# Side-chain replacements in a minibinder against Pantoea toxin CcdB

Target, toxin CcdB from Pantoea: MQFDVFSHKNSNPYPLLIEVQSDIIDLPGRRVMVPLVHHESFSEKVSNDLCPEIRINNETYRAVIYAIGTVPERFLTEVVGDVSHHGNEIKDALYRMIWGF

Starting binder: MDLEEVVYELAGKAGLPPGAAASSLESAKAFYEYLKEKGYDKIPEFKEKMKMLEELIKEAEAQ

Every structure and every effect on binding described here is computed rather than measured.

1. The first design carries G19T, in a binder loop where the glycine only grazes target G69, T70 and V71. The replacement leaves a binder predicted to be stronger, and it becomes the incumbent, the best design so far. T19 packs against target M33, P35, I68 and G69 and hydrogen-bonds to the backbone of A67. Threonine probably suits this spot because its methyl group can meet nonpolar neighbours while its hydroxyl finds a polar partner.

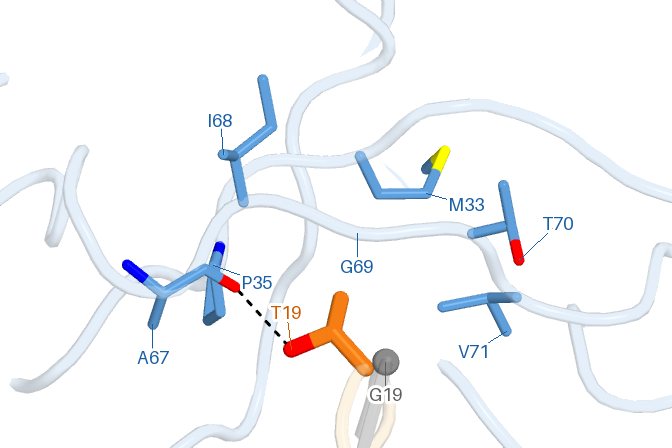
G19T beside target M33, P35 and A67 to V71, with the old residue in gray, the new side chain in orange and target residues in blue. These views use one predicted model apiece and draw its polar contacts as dashes; the text follows the consensus of the predictions, so the two can differ.

2. G12I replaces a glycine in the binder's first helix that has only marginal contact with target N12. The modelled complex seems more loosely bound, and the incumbent stays. I12 packs against target N10 and N12, so added contact is not enough here. Covering polar side chains with a hydrocarbon group may carry a cost.

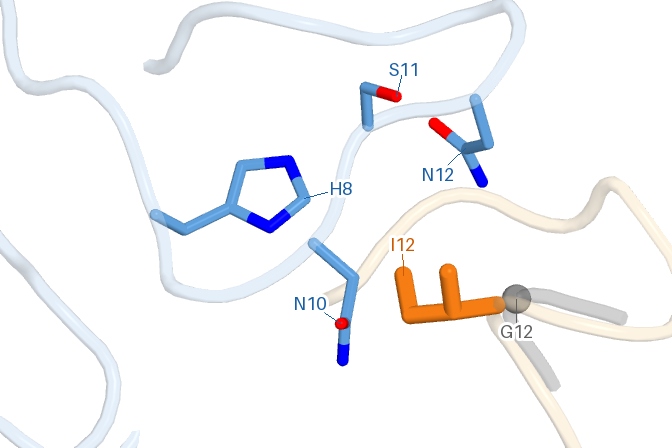
G12I with target H8, N10, S11 and N12.

3. E9I/G12I/A20Q combines the same isoleucine with changes at binder E9, which grazes target N10, and loop residue A20, which has no stable target contact. Compared with the incumbent, this binder shows a predicted gain in affinity, and all three replacements are kept. I12 now packs against target H8 as well as N10 and N12, and its backbone hydrogen-bonds to N12. Neither I9 nor Q20 makes a lasting contact. Since G12I alone was unfavourable, its companions may help seat the helix, but their shares cannot be separated.

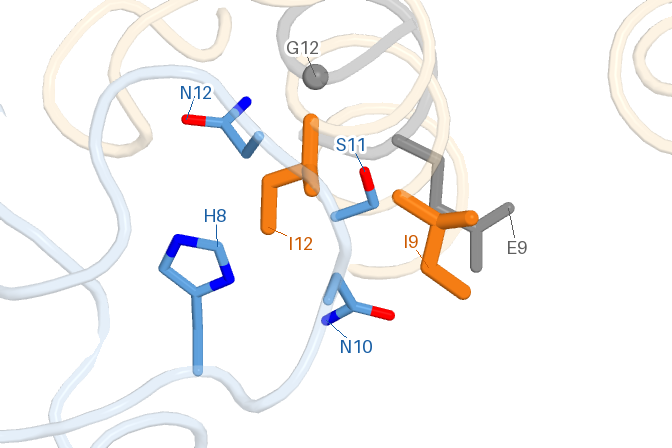
G12I and E9I with target H8, N10, S11 and N12.

4. E4P/A11R/A22S alters binder E4, which forms salt bridges with target R30 and R74 and packs against P72 and F75. Binder A11 only brushes target N12, and A22 has no stable contact. Predicted binding rises, and this design becomes the incumbent. P4 just reaches target P72, R11 still only brushes N12, and S22 remains free. However, binder E5 and Y8 both gain packing against target P72, and E5 takes up a salt bridge with R74 as binder D2 loses one. Proline is well tolerated near the start of a helix and may help position this one, although no replacement is isolated.

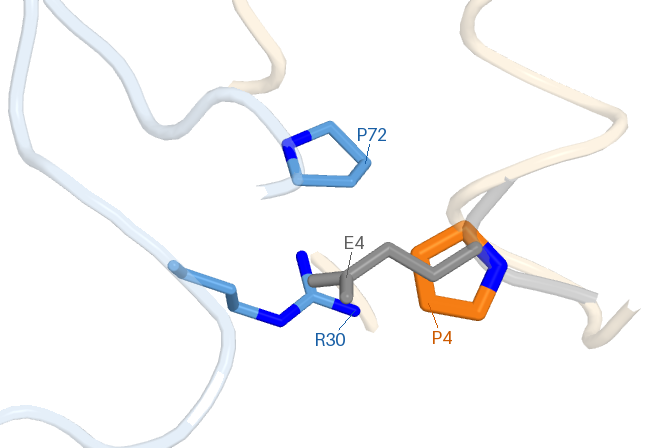
E4P with target R30 and P72, the old binder superimposed on the new pose.

5. L16R changes a binder loop residue whose backbone hydrogen-bonds to target N12. It leaves a much weaker binder in the prediction and is not kept. The hydrogen bond survives, but binder P18 loses its packing against target Y14, and binder E5 its packing against P72. The leucine may support the loop from within the binder, a nonpolar role that arginine would fill poorly.

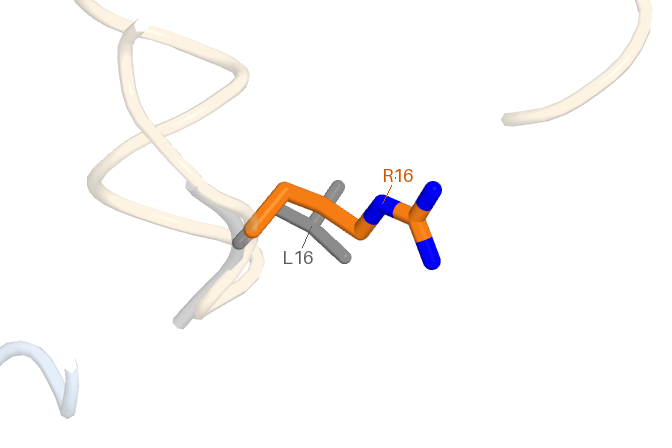
L16R, with no target residue near enough to be drawn.

6. P18I/T19S/Q20T rewrites three consecutive loop residues. In the incumbent, P18 packs against target Y14 and L17, T19 contacts M33, G69 and the backbone of A67, and Q20 shares a backbone hydrogen bond with T70. The complex is predicted to be far more loosely bound, and the incumbent stays. No reliable binding pose emerges. Losing the rigid proline and the methyl group of T19 could both matter, but the three changes are confounded.

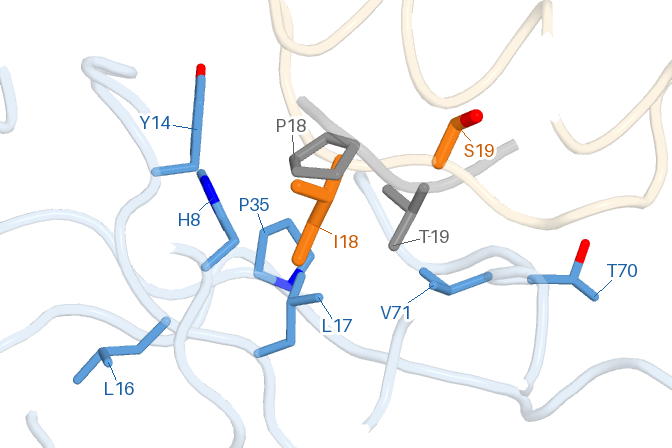
P18I and T19S near target Y14, L17, P35, T70 and V71, the variant superimposed on the incumbent's pose.

7. T19F exchanges the threonine that lies against target M33 and G69 and bonds to the A67 backbone. Relative to the incumbent, the binder shows a large predicted loss of affinity and is dropped. It cannot be placed on the target with confidence. A site that accepts glycine and favours threonine is probably too tight for a phenyl ring, which also lacks the hydroxyl.

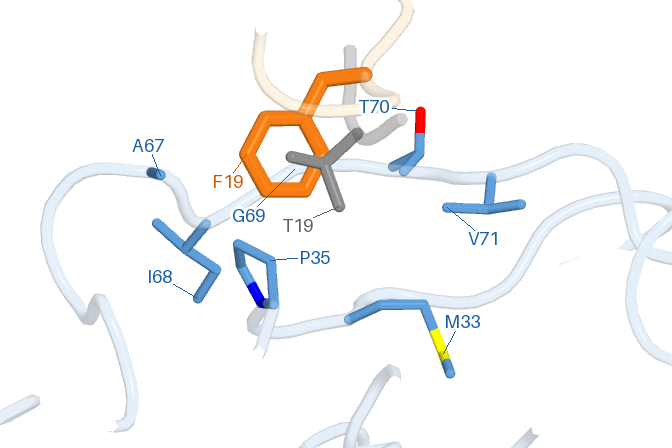
T19F with target M33, P35 and A67 to V71.

8. S23D places a negative charge at a binder loop position in marginal contact with target R30. Computed binding drops sharply, and the incumbent stays. D23 forms no lasting contact, even with that arginine. Binder E5 and Y8 lose their packing against target P72, and binder I9 loses the contact with F75 that it has in the incumbent. The aspartate may disturb the loop and, through it, the seating of the helix.

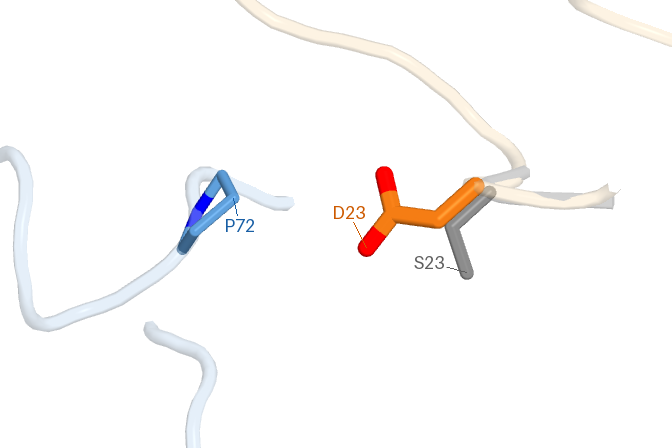
S23D with target P72, the old binder superimposed on the new pose.

9. P4F/I12F/G15D changes binder P4, which grazes target P72; I12, which packs against H8 and N10; and G15, which brushes N12, P13 and Y14. The design is predicted to be a much weaker binder and is not kept. All three new residues make contact: F4 with target R30 and T70 to P72, F12 with H8, N10 and N12, and D15 with P13. Meanwhile, binder L16 and Q20 lose their backbone hydrogen bonds and P18 leaves target L17. The added bulk, or the loss of a flexible glycine, may pull the loop out of register.

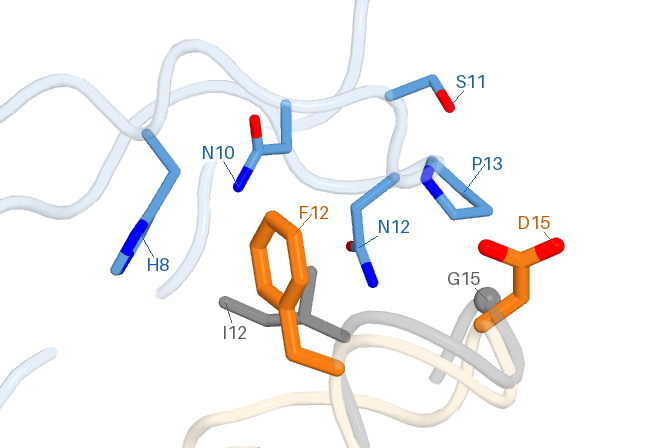
I12F and G15D with target H8 and N10 to P13.

10. P4R alone replaces the proline at the edge of target P72. The modelled complex seems far more loosely bound, and the incumbent stays. R4 packs against target P72 and R30, bringing two positive charges together. Repulsion is a likely cause, since this position originally held a glutamate paired with R30, and losing the proline may add to the cost.

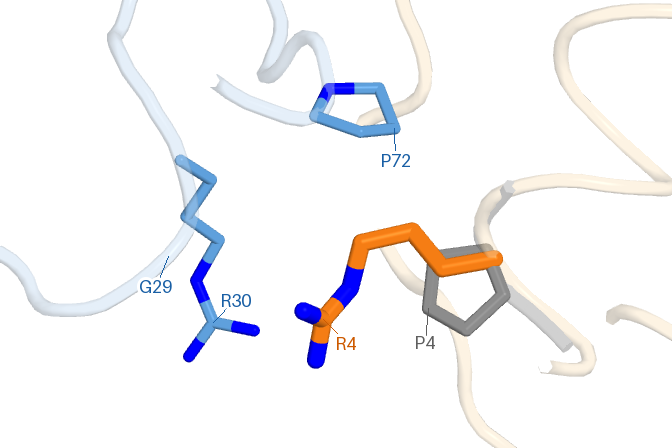
P4R with target G29, R30 and P72.

11. Q20R alters the loop residue whose backbone pairs with that of target T70. Against the incumbent, the binder shows a predicted loss of affinity and is set aside. The backbone hydrogen bond persists, and binder T19 even gains packing against target P35. The contacts do not explain the decline.

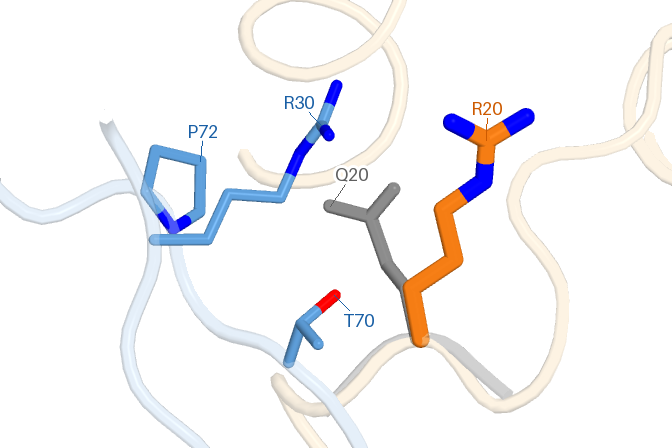
Q20R with target R30, T70 and P72.

12. E5Y replaces a helix glutamate that packs against target P72, R74 and F75 and forms a salt bridge with R74. Predicted binding falls steeply, and the incumbent stays. No dependable pose is found. Tyrosine cannot supply the negative charge that complements R74, and its ring may not fit where the slimmer glutamate lies.

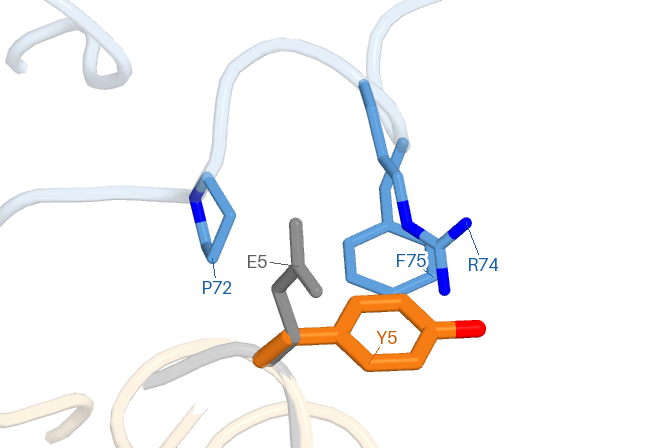
E5Y with target P72, R74 and F75, the variant superimposed on the incumbent's pose.

13. Y8R replaces the helix tyrosine that rests on target V71, P72 and F75. It leaves a binder expected to be much weaker, and it is not kept. The design has no well-defined position on the target. These three target residues form a nonpolar patch, which probably suits a flat aromatic ring far better than a flexible, charged side chain.

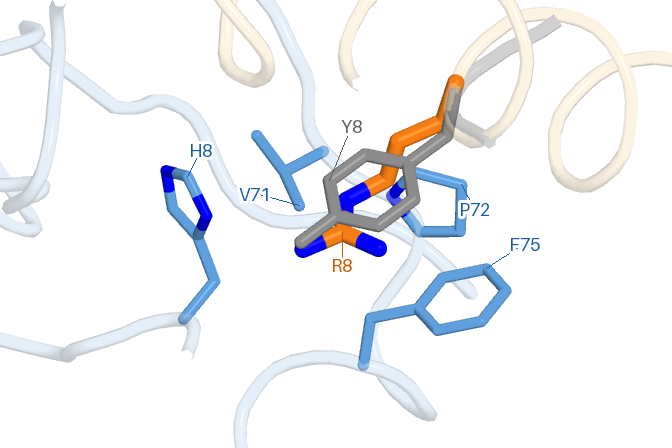
Y8R with target H8, V71, P72 and F75, the variant superimposed on the incumbent's pose.

14. P4E/I12G/T19F restores two starting residues and puts phenylalanine at position 19. In the incumbent, P4 grazes target P72, I12 packs against H8 and N10, and T19 contacts M33, G69 and A67. The complex is predicted to be much more loosely bound, and the incumbent stays. No trustworthy pose results. T19F did the same on its own in design 7, so little can be learned about the two reversions.

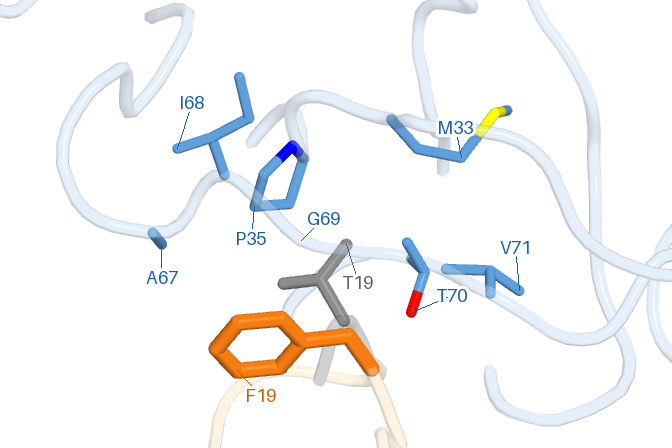
T19F with target M33, P35 and A67 to V71.

15. Q20M puts a nonpolar side chain on the residue that is backbone-bonded to target T70. Compared with the incumbent, the binder shows a loss of computed affinity and is dropped. M20 keeps that bond, and its backbone makes a further hydrogen bond to T70. As with arginine, the contacts give no reason for the loss, although the two results suggest that a neutral, polar side chain is preferred.

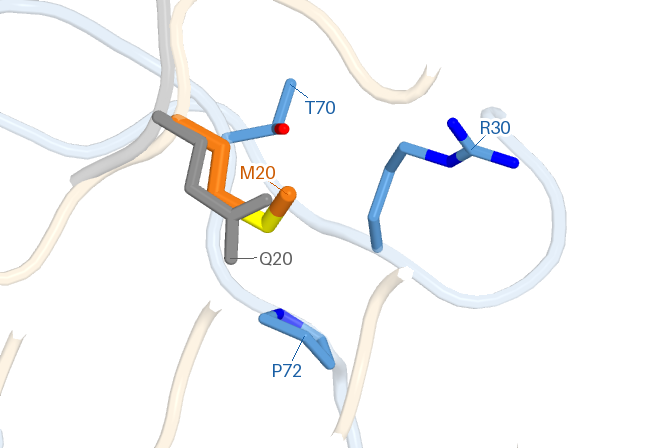
Q20M with target R30, T70 and P72.

16. K49D reverses a charge in the binder's third helix, at a position with no stable target contact. Predicted binding rises, and this design becomes the incumbent. D49 does not contact the target either, so the interface offers no direct explanation. An effect on the binder's own fold or overall charge is possible.

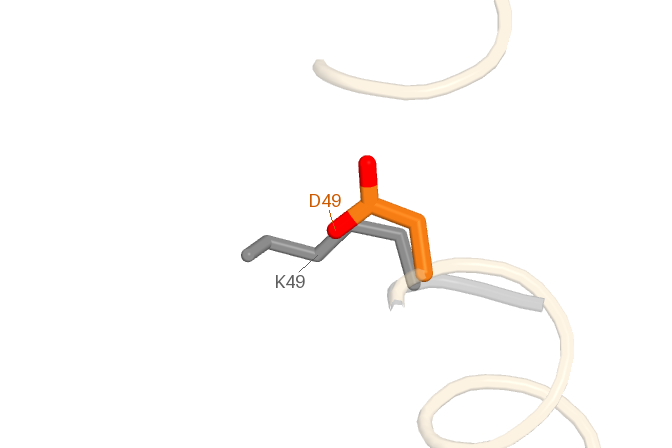
K49D, with no target residue near enough to be drawn.

17. I12G/P17A/M52K changes binder I12, which packs against target H8 and N10 and bonds through its backbone to N12; P17, which lies against Y14; and M52, a third-helix residue with no lasting target contact. The result is predicted to be a far weaker binder, and the incumbent stays. G12 only brushes target N10, N12 and P13, A17 still meets Y14, and K52 makes no stable contact. The pose shifts, with binder E5 and Y8 leaving target P72 and I9 leaving F75. Lost packing, a looser loop or a charge disturbing the binder's fold could each contribute.

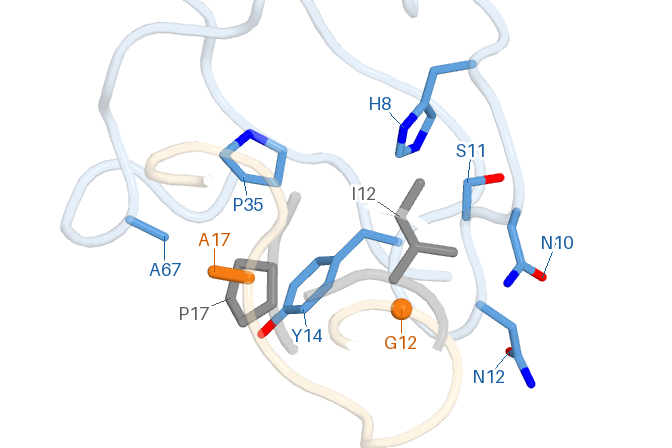
I12G and P17A with target H8, N10 to N12, Y14, P35 and A67.

18. P4K substitutes lysine for the proline that grazes target P72. The modelled complex seems much more loosely bound, and the replacement is not kept. K4 packs against P72, with no close approach to target R30 evident. Both basic residues tried here fare poorly, which could reflect the positive surroundings of target R30 and R74, the loss of proline, or both.

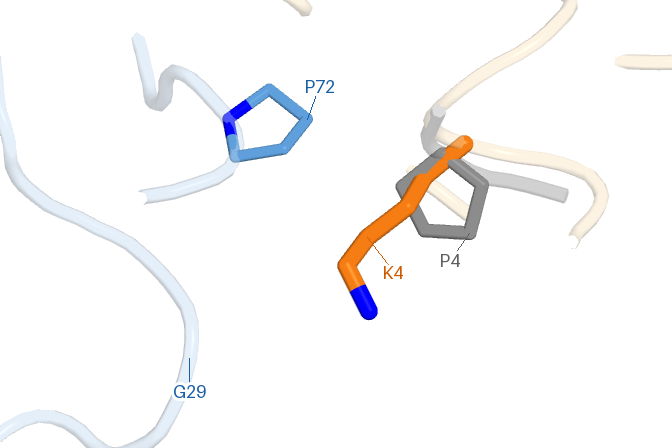
P4K with target G29 and P72.

19. P4A/E5R/R11N changes binder P4 and R11, which lightly touch target P72 and N12 respectively, and E5, which packs against P72 and F75 and pairs with R74. Relative to the incumbent, the binder shows a large predicted loss of affinity and is discarded. No confident placement is obtained. E5R is a plausible cause, since it would turn a salt bridge into a repulsion and E5Y also fared poorly, but it is not tested alone.

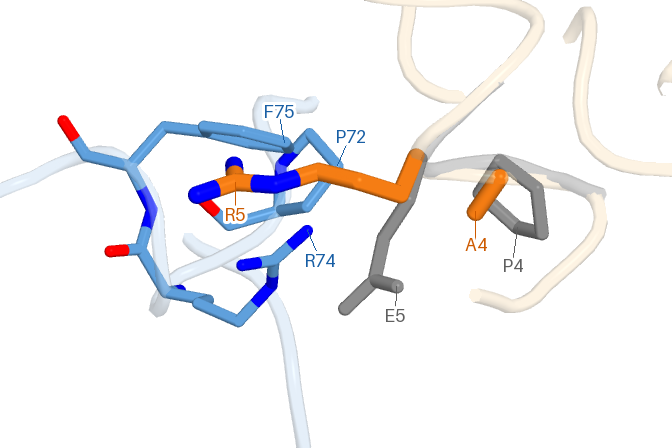
E5R and P4A with target P72, R74 and F75, the variant superimposed on the incumbent's pose.

The best design overall is design 16, which carries E4P/E9I/A11R/G12I/G19T/A20Q/A22S/K49D. Its interface is modelled with confidence, and it is predicted to bind far better than the starting binder.

Final binder: MDLPEVVYILRIKAGLPPTQASSSLESAKAFYEYLKEKGYDKIPEFKEDMKMLEELIKEAEAQ

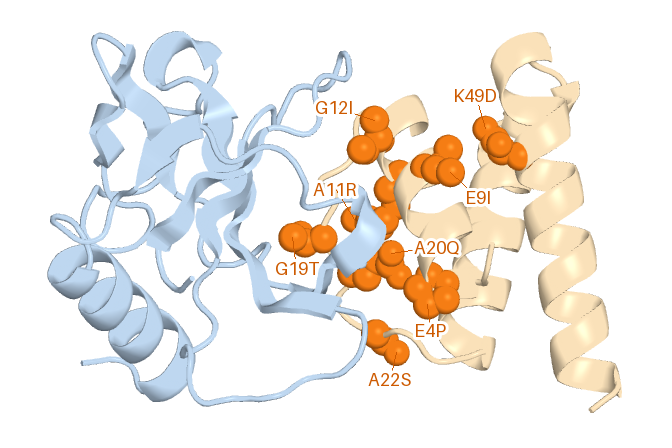
The whole final complex, with the target in pale blue, the binder in pale orange and side chains that differ from the start as orange spheres.

The predictions favour a binder that engages CcdB with one helix and the loop that follows it. On the helix, they favour an acidic residue at position 5 to pair with target R74, and an aromatic ring at position 8 to cover target V71, P72 and F75. Isoleucines at 9 and 12 add packing against target F75 and against H8 and N10, although I12 appears in an improved design only alongside other replacements. Proline at position 4 is preferred to either basic residue.

In the loop, the predictions favour leucine at 16, whose backbone bonds to target N12, and retain the prolines at 17 and 18 against target Y14 and L17. Position 19 is best served by a small side chain that both packs and hydrogen-bonds, as threonine does with target M33, G69 and the A67 backbone. Position 20 binds target T70 through its backbone, with glutamine preferred to arginine or methionine. Away from the interface, aspartate at 49 is favoured for reasons the contacts do not reveal.

The changes to avoid, on these predictions, are positive charge at binder positions 4, 8 and 16, loss of the acid at 5, a bulky ring at 19 and aspartate at 23. Additional contacts alone do not reliably improve predicted binding, particularly when they come at the expense of those the helix and loop already make.